# Substitutions in a minibinder for a TubC docking domain protein

The target is a TubC N-terminal docking domain-containing protein from an unclassified Variovorax.

Target sequence: MSPVEICRAIYAAGMTVRADGAELVLKPADRLTPPLRELLVAHKPELIKFLRDAEHTAAELIEAALRVCDQFGDSEDARRQMRTECLRTPLHMRTDLLDHFKRGGA

Starting binder sequence: NKLKDEKISLEEVKAILKKQMKKILKRYGVDDLDEFEFEEILEEFLEEYKEEFRENGGKIKKADAHRIFRRFYLYMLRKAPEIQAERAQ

Nothing here comes from a binding measurement: every structure and outcome is computed.

1. Q: True or false: with R78Q, the binder no longer binds as well as the starting design. A: True, it is predicted to bind less well. Binder Arg78, on helix 3, forms a salt bridge with target Glu85 and rests against target Arg88 despite their like charges. With glutamine, no reliable complex emerges, plausibly because a neutral amide cannot replace that bridge. The starting design remains the incumbent, the best so far.

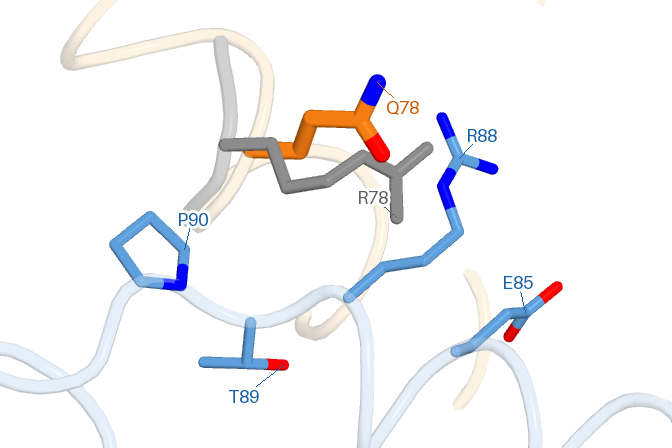
R78Q beside target Glu85 and Arg88, with the old side chain gray, the new one orange and target residues blue. Dashes in these pictures mark polar contacts in a single prediction; the text follows the consensus of the predictions, so the two can differ.

2. Q: Is it true that R27H/Y73L/L77K would leave binding unaffected? A: No, predicted binding drops. In the incumbent, Arg27 pairs with target Asp96, Tyr73 lies against target Leu97 and His100, and Leu77 meets target Thr89, Met93 and Leu97. The variant cannot be placed with confidence. Burying lysine in that largely nonpolar patch looks costly, though any of the substitutions could contribute.

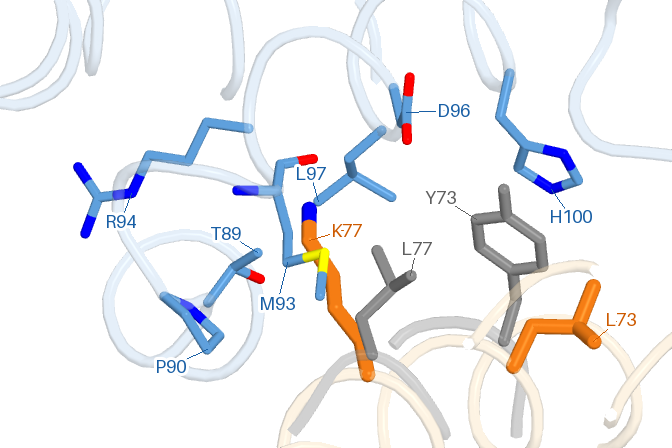
L77K and Y73L, laid onto the earlier pose, near target Met93, Leu97 and His100.

3. Q: Does R27Q/L77I/Q89S damage the interface? A: Yes, binding is expected to suffer. Glutamine removes the charge that pairs binder Arg27 with target Asp96, isoleucine reshapes the side chain facing target Met93 and Leu97, and serine shortens one that touches target Arg31. With no dependable bound structure, these effects cannot be separated.

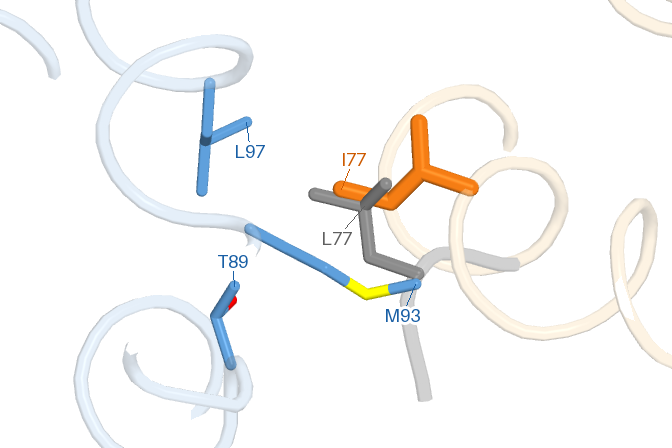
L77I among target Thr89, Met93 and Leu97.

4. Q: With R70H, would the binder hold the target more firmly? A: No, less firmly, according to the prediction. Binder Arg70 lies along target Val68 and Met82 and forms a salt bridge with target Asp74. Histidine is shorter and mostly neutral, so it probably cannot do both jobs, and the variant finds no convincing fit.

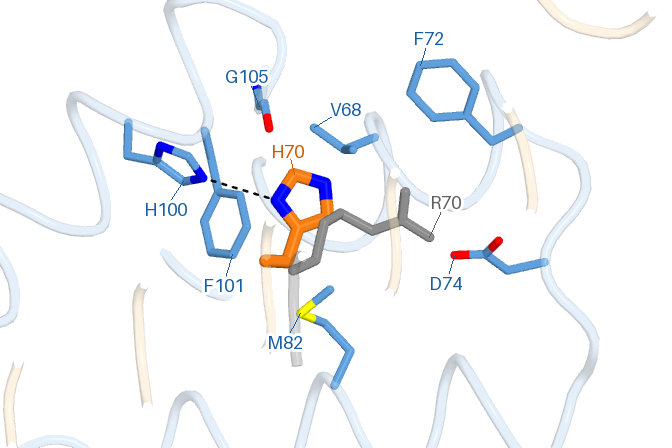
R70H near target Val68, Asp74 and Met82.

5. Q: In which direction does R71F shift affinity? A: Upward; predicted affinity rises sharply. Binder Arg71 rests only on target Gln81, whereas phenylalanine also covers target Met82 and Glu85. Meanwhile, binder Arg70 gives up its contact with that methionine. The flat ring likely suits methionine and the carbon portions of its polar neighbors. This design becomes the incumbent.

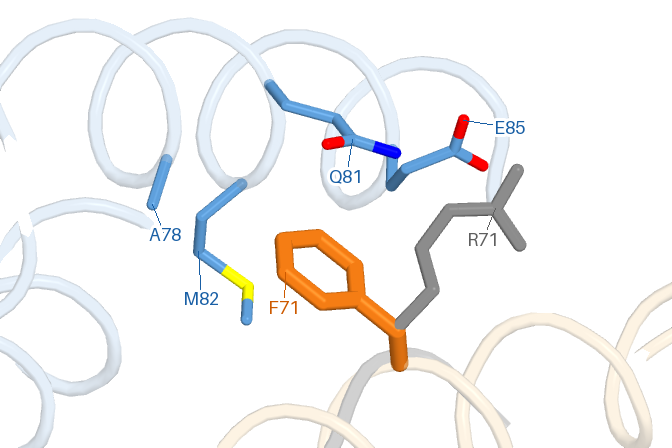
R71F with target Gln81, Met82 and Glu85.

6. Q: If R27L/R70H/L74Y were built, would it beat the incumbent? A: Probably not; it is predicted to fall far short. The binder loses the arginines that pair with target Asp96 and Asp74. It also puts a bulky tyrosine where Leu74 nestles among target Met82, Glu85, Cys86, Leu97 and Phe101. Lost charge and crowding are both plausible causes, but there is no trustworthy complex to inspect.

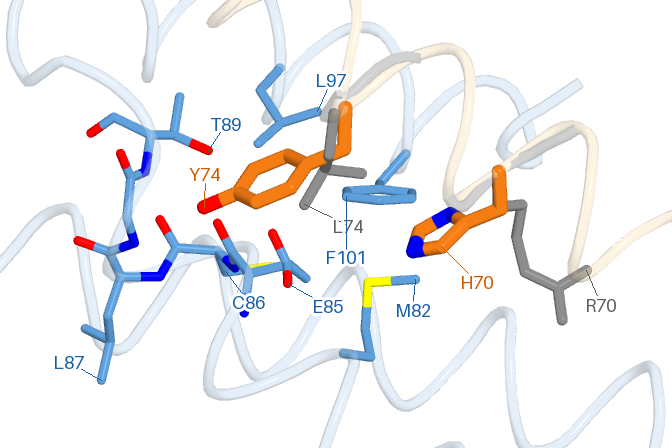
L74Y and R70H, laid onto the earlier pose, near target Met82, Cys86 and Phe101.

7. Q: True or false: with R27K/V30L/L74T, the binder no longer binds as well as the incumbent. A: False; it is predicted to bind better. Binder Lys27 keeps the salt bridge to target Asp96, and loop position 30 has no lasting target contact before or after. Of leucine's partners, binder Thr74 retains only target Glu85 and Leu97, but binder Tyr73 and Leu77 now press against target Asp96. Perhaps the smaller residue lets helix 3 settle differently. All three substitutions carry forward.

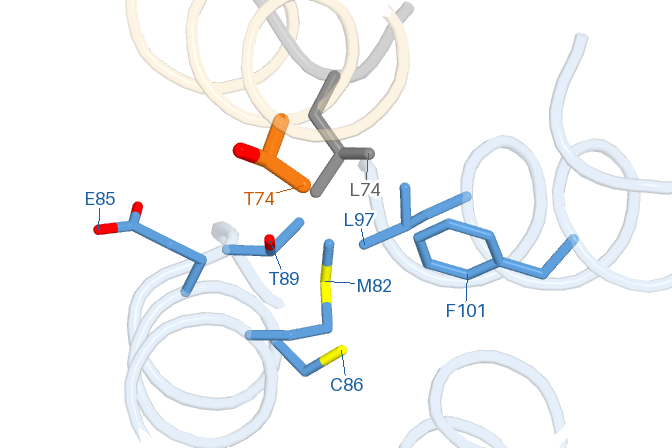
L74T among target Met82, Glu85, Leu97 and Phe101.

8. Q: Is it true that H66Y would leave binding unaffected? A: Yes, predicted binding is essentially unchanged. Binder His66 leans on target Phe72, and tyrosine does the same while also reaching target Ala106. Either ring seems adequate, and the incumbent keeps histidine.

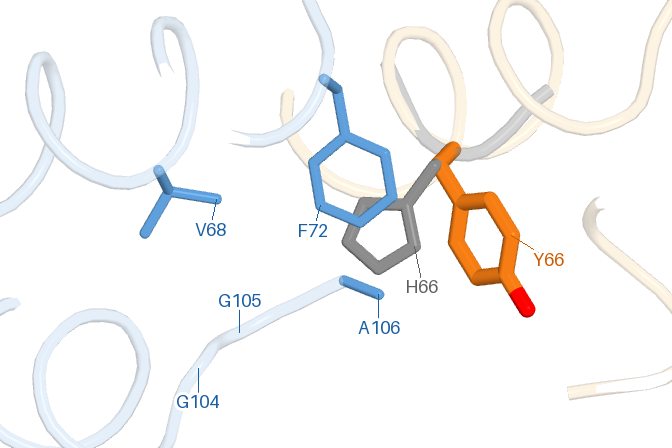
H66Y beside target Phe72 and Ala106.

9. Q: Does T74L damage the interface? A: Yes, computed binding suffers. Restoring leucine recovers contacts with target Met82, Cys86 and Phe101. However, binder Tyr73 loses its hydrogen bond and packing with target Asp96, and binder Leu77 loses touch with that aspartate too. This reversal isolates position 74 and suggests that filling one pocket more fully can cost better interactions nearby. Threonine stays.

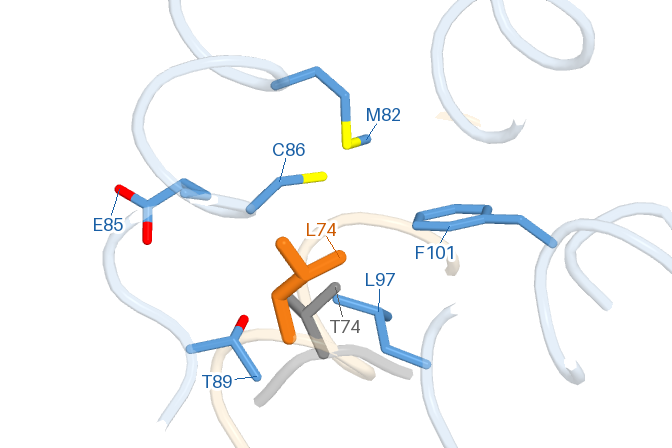
T74L with target Met82, Cys86 and Phe101.

10. Q: With H66Y/F71N/A85D, would the binder hold the target more firmly? A: No, its predicted hold is far weaker. No credible docking arrangement emerges. H66Y is neutral alone and binder Ala85 has no persistent contact, so suspicion falls on removing the Phe71 ring from target Gln81, Met82 and Glu85. The new negative charge at binder position 85 could also matter.

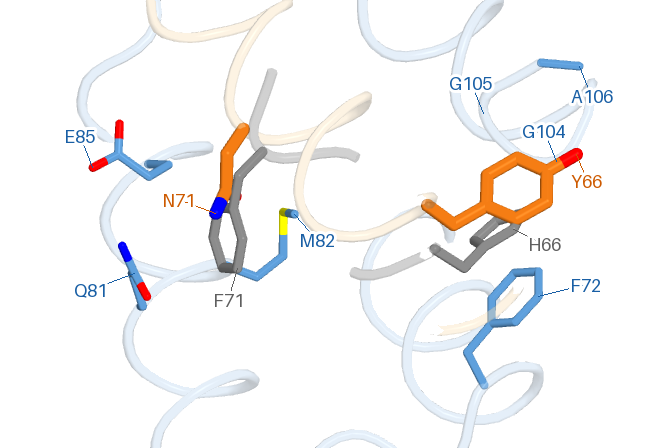
H66Y and F71N near target Phe72, Gln81, Met82 and Glu85.

11. Q: In which direction does Q20L shift affinity? A: Neither; predicted affinity stays about level. Binder Gln20, on helix 1, only grazes target His100, and leucine makes no sustained contact. There seems little to lose here, and the incumbent stands.

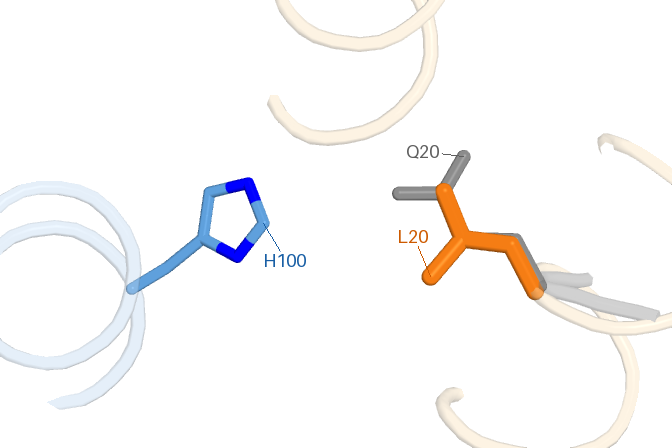
Q20L near target His100.

12. Q: If P81E were built, would it beat the incumbent? A: Probably not; they are predicted to be even. Binder Pro81 touches target His92 and Met93, while glutamate touches target Pro90 and Met93. Elsewhere, binder His66 gains a hydrogen bond to the backbone of target Gly104, and binder Leu77 leaves target Asp96. These exchanges may cancel, and the substitution is not kept.

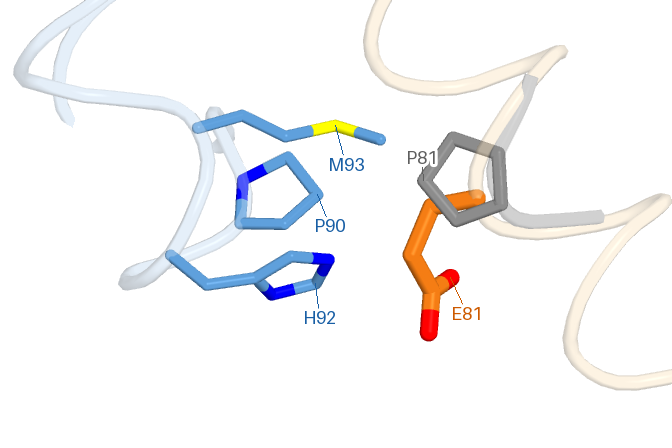
P81E with target Pro90, His92 and Met93.

13. Q: True or false: with R67L, the binder no longer binds as well as the incumbent. A: False; it is predicted to bind about as well. Binder Arg67 just brushes target Asp74 and Ala78, whereas leucine settles on that alanine. This small nonpolar contact apparently brings no net benefit, so arginine remains.

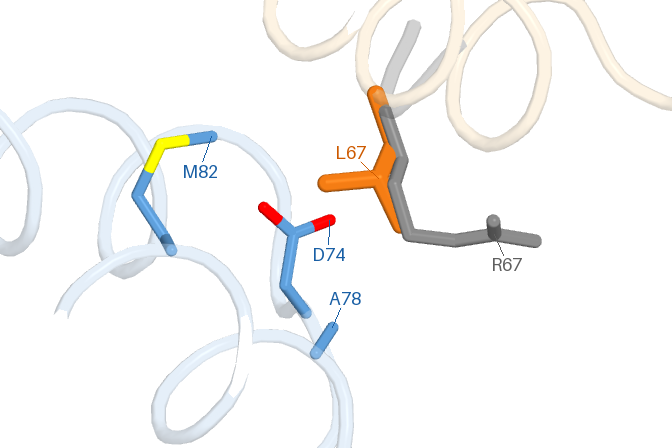
R67L near target Asp74 and Ala78.

14. Q: Is it true that Y73N would leave binding unaffected? A: No, predicted binding drops steeply. Binder Tyr73 spreads across target Asp96, Leu97 and His100 and hydrogen-bonds to the aspartate. Asparagine reaches only the histidine. Binder Arg70 also loses target Phe101, although binder Phe71 picks up target Ala78. The site seems to need tyrosine's combination of a broad ring and a far-reaching polar tip.

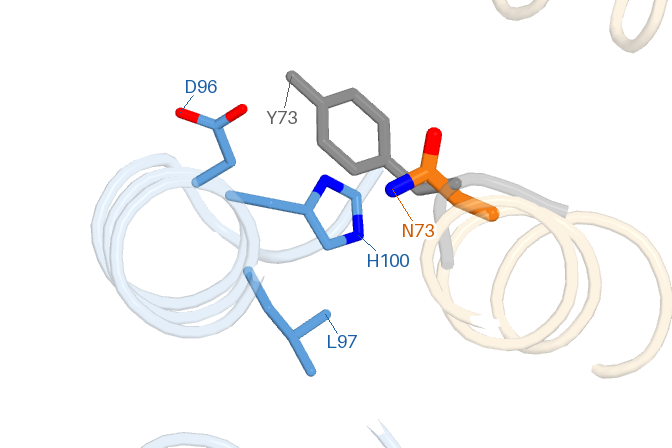
Y73N beside target Asp96, Leu97 and His100.

15. Q: Does M21Q/H66A/T74V damage the interface? A: Yes, binding is expected to suffer badly. Alanine removes the ring that meets target Phe72, and valine replaces threonine's hydroxyl with a methyl beside target Glu85 and Leu97. Binder Met21 has no regular target contact, but might support the binder's own fold. The variant's placement is uncertain, and no one substitution can be blamed.

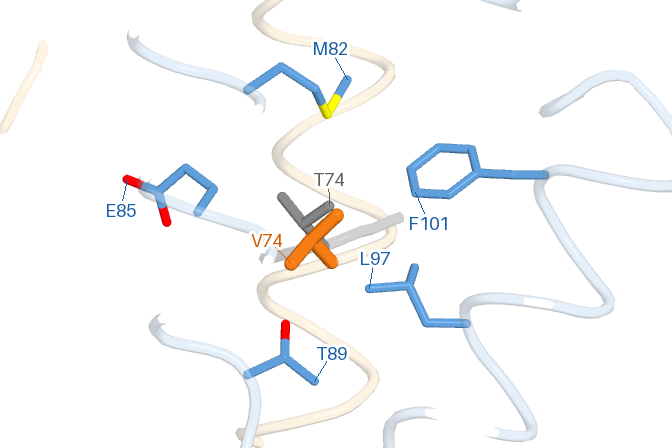
T74V among target Met82, Glu85 and Leu97.

16. Q: With A63M/R67E/F71L, would the binder hold the target more firmly? A: No, its modelled hold is weaker. Binder Leu71 keeps target Gln81 and Met82 but loses Glu85. Binder Glu67 hydrogen-bonds to target Ser75, yet brings negative charge close to target Asp74. Among other shifts, binder position 63 loses its faint contact with target Phe72, binder His66 leaves that same ring, and binder Arg70 trades target Val68 and Phe101 for it. Repulsion and lost packing may together outweigh the new hydrogen bonds.

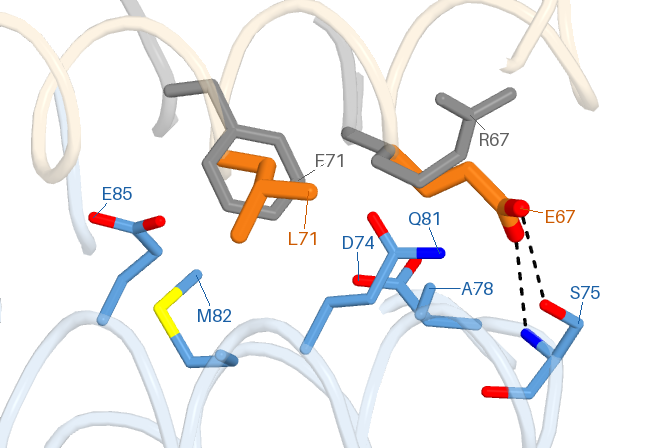
F71L and R67E with target Asp74, Ser75, Gln81 and Glu85.

17. Q: In which direction does K23E/F71R/T74M shift affinity? A: Downward; predicted affinity falls a long way. Binder Arg71 offers a hydrogen bond to target Gln81 in place of the ring's broad packing. Binder Met74 fills the pocket as leucine does, and again binder Tyr73 and Leu77 lose target Asp96. Position 23 has no stable target contact either way. The result agrees with designs 5 and 9, though each substitution's share is unknown.

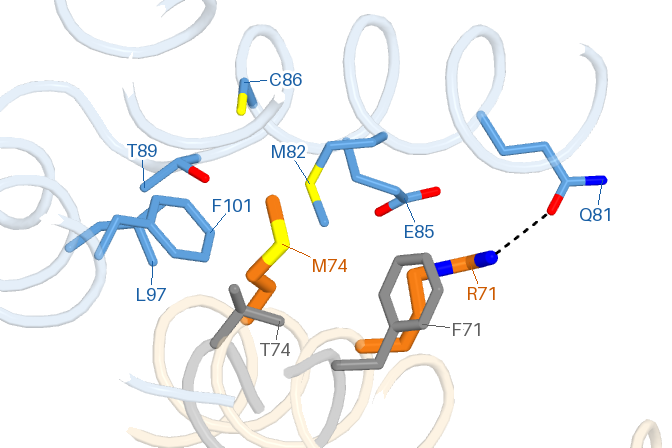
T74M and F71R near target Gln81, Met82, Cys86 and Phe101.

18. Q: If P81V/Q84D/A85R were built, would it beat the incumbent? A: Most likely, yes; predicted binding improves. Binder Val81 keeps target Met93 and exchanges target His92 for Tyr11. Positions 84 and 85, which lack lasting contacts in the incumbent, now engage. Binder Asp84 forms a salt bridge with target Arg8 and touches Ala12, while binder Arg85 hydrogen-bonds to the target backbone at Tyr11 and Met15. Binder Tyr28 gains a backbone hydrogen bond with target Arg8, though binder Leu77 loses target Asp96. The wider interface probably explains the gain, and the three substitutions carry forward together.

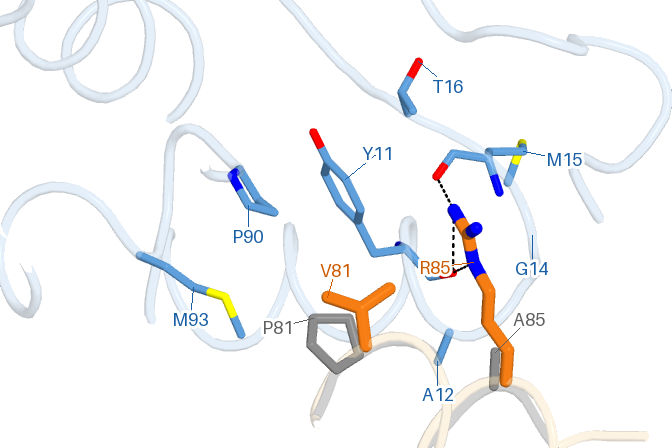
A85R and P81V, with the old binder laid onto the new pose, near target Tyr11, Ala12, Met15 and Met93.

19. Q: True or false: with E37K, the binder no longer binds as well as the incumbent. A: False; predicted binding is about the same. Binder position 37, on helix 2, makes no consistent target contact with either charge, which likely explains the indifference. The substitution is not kept.

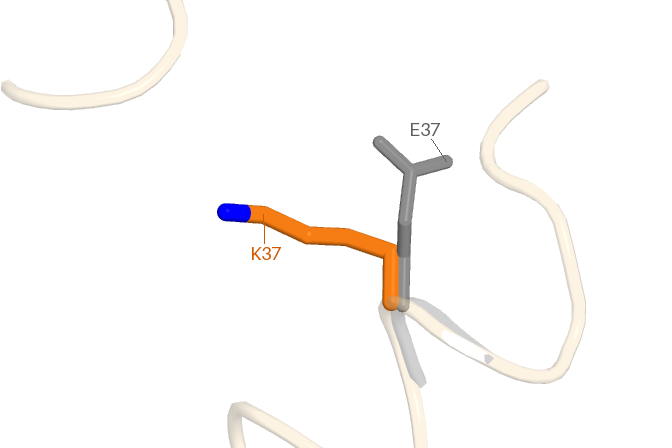
E37K, with no target residue close enough to be drawn.

The best overall is design 18, which carries R27K/V30L/R71F/L74T/P81V/Q84D/A85R. Its complex is confidently modelled, and it is predicted to bind far better than the starting binder.

Final binder sequence: NKLKDEKISLEEVKAILKKQMKKILKKYGLDDLDEFEFEEILEEFLEEYKEEFRENGGKIKKADAHRIFRFFYTYMLRKAVEIDRERAQ

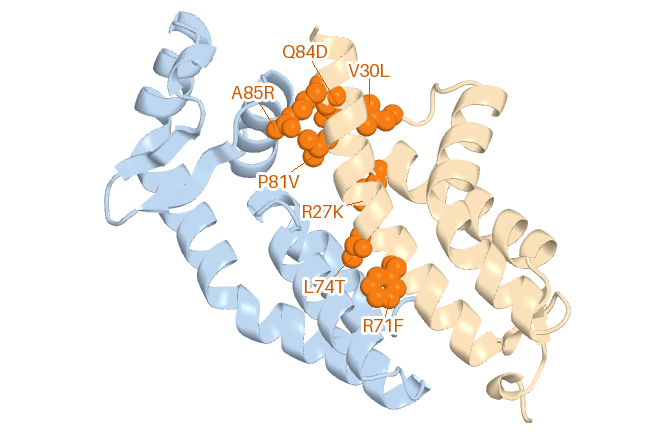
The whole final complex, with the target pale blue, the binder pale orange and side chains that differ from the start as orange spheres.

The predictions favor an interface carried mainly by binder helix 3. The clearest preferences are phenylalanine at 71, covering target Gln81, Met82 and Glu85, and tyrosine at 73, spanning target Asp96, Leu97 and His100. At 74, threonine beats leucine despite touching less of the target, apparently because it lets binder Tyr73 reach the aspartate. Small size alone may not suffice, since the design containing valine there fares badly, albeit with other substitutions.

Around that center, the predictions favor positive residues facing the target's acids: binder Arg70 for Asp74, Arg78 for Glu85, and lysine or arginine at 27 for Asp96. The best design also keeps Tyr28 and Leu77 against target Met93, and a ring at 66 against target Phe72. Binder Val81, Asp84 and Arg85 are favored as a group, engaging the target from Arg8 to Met15.

The predictions argue against neutralizing binder Arg70 or Arg78, giving up the rings at 71 or 73, or enlarging 74. More tentatively, since the evidence comes from combined substitutions, they disfavor lysine at 77, alanine at 66 and an acid at 67. Single substitutions that alter only marginal contacts bring little predicted benefit.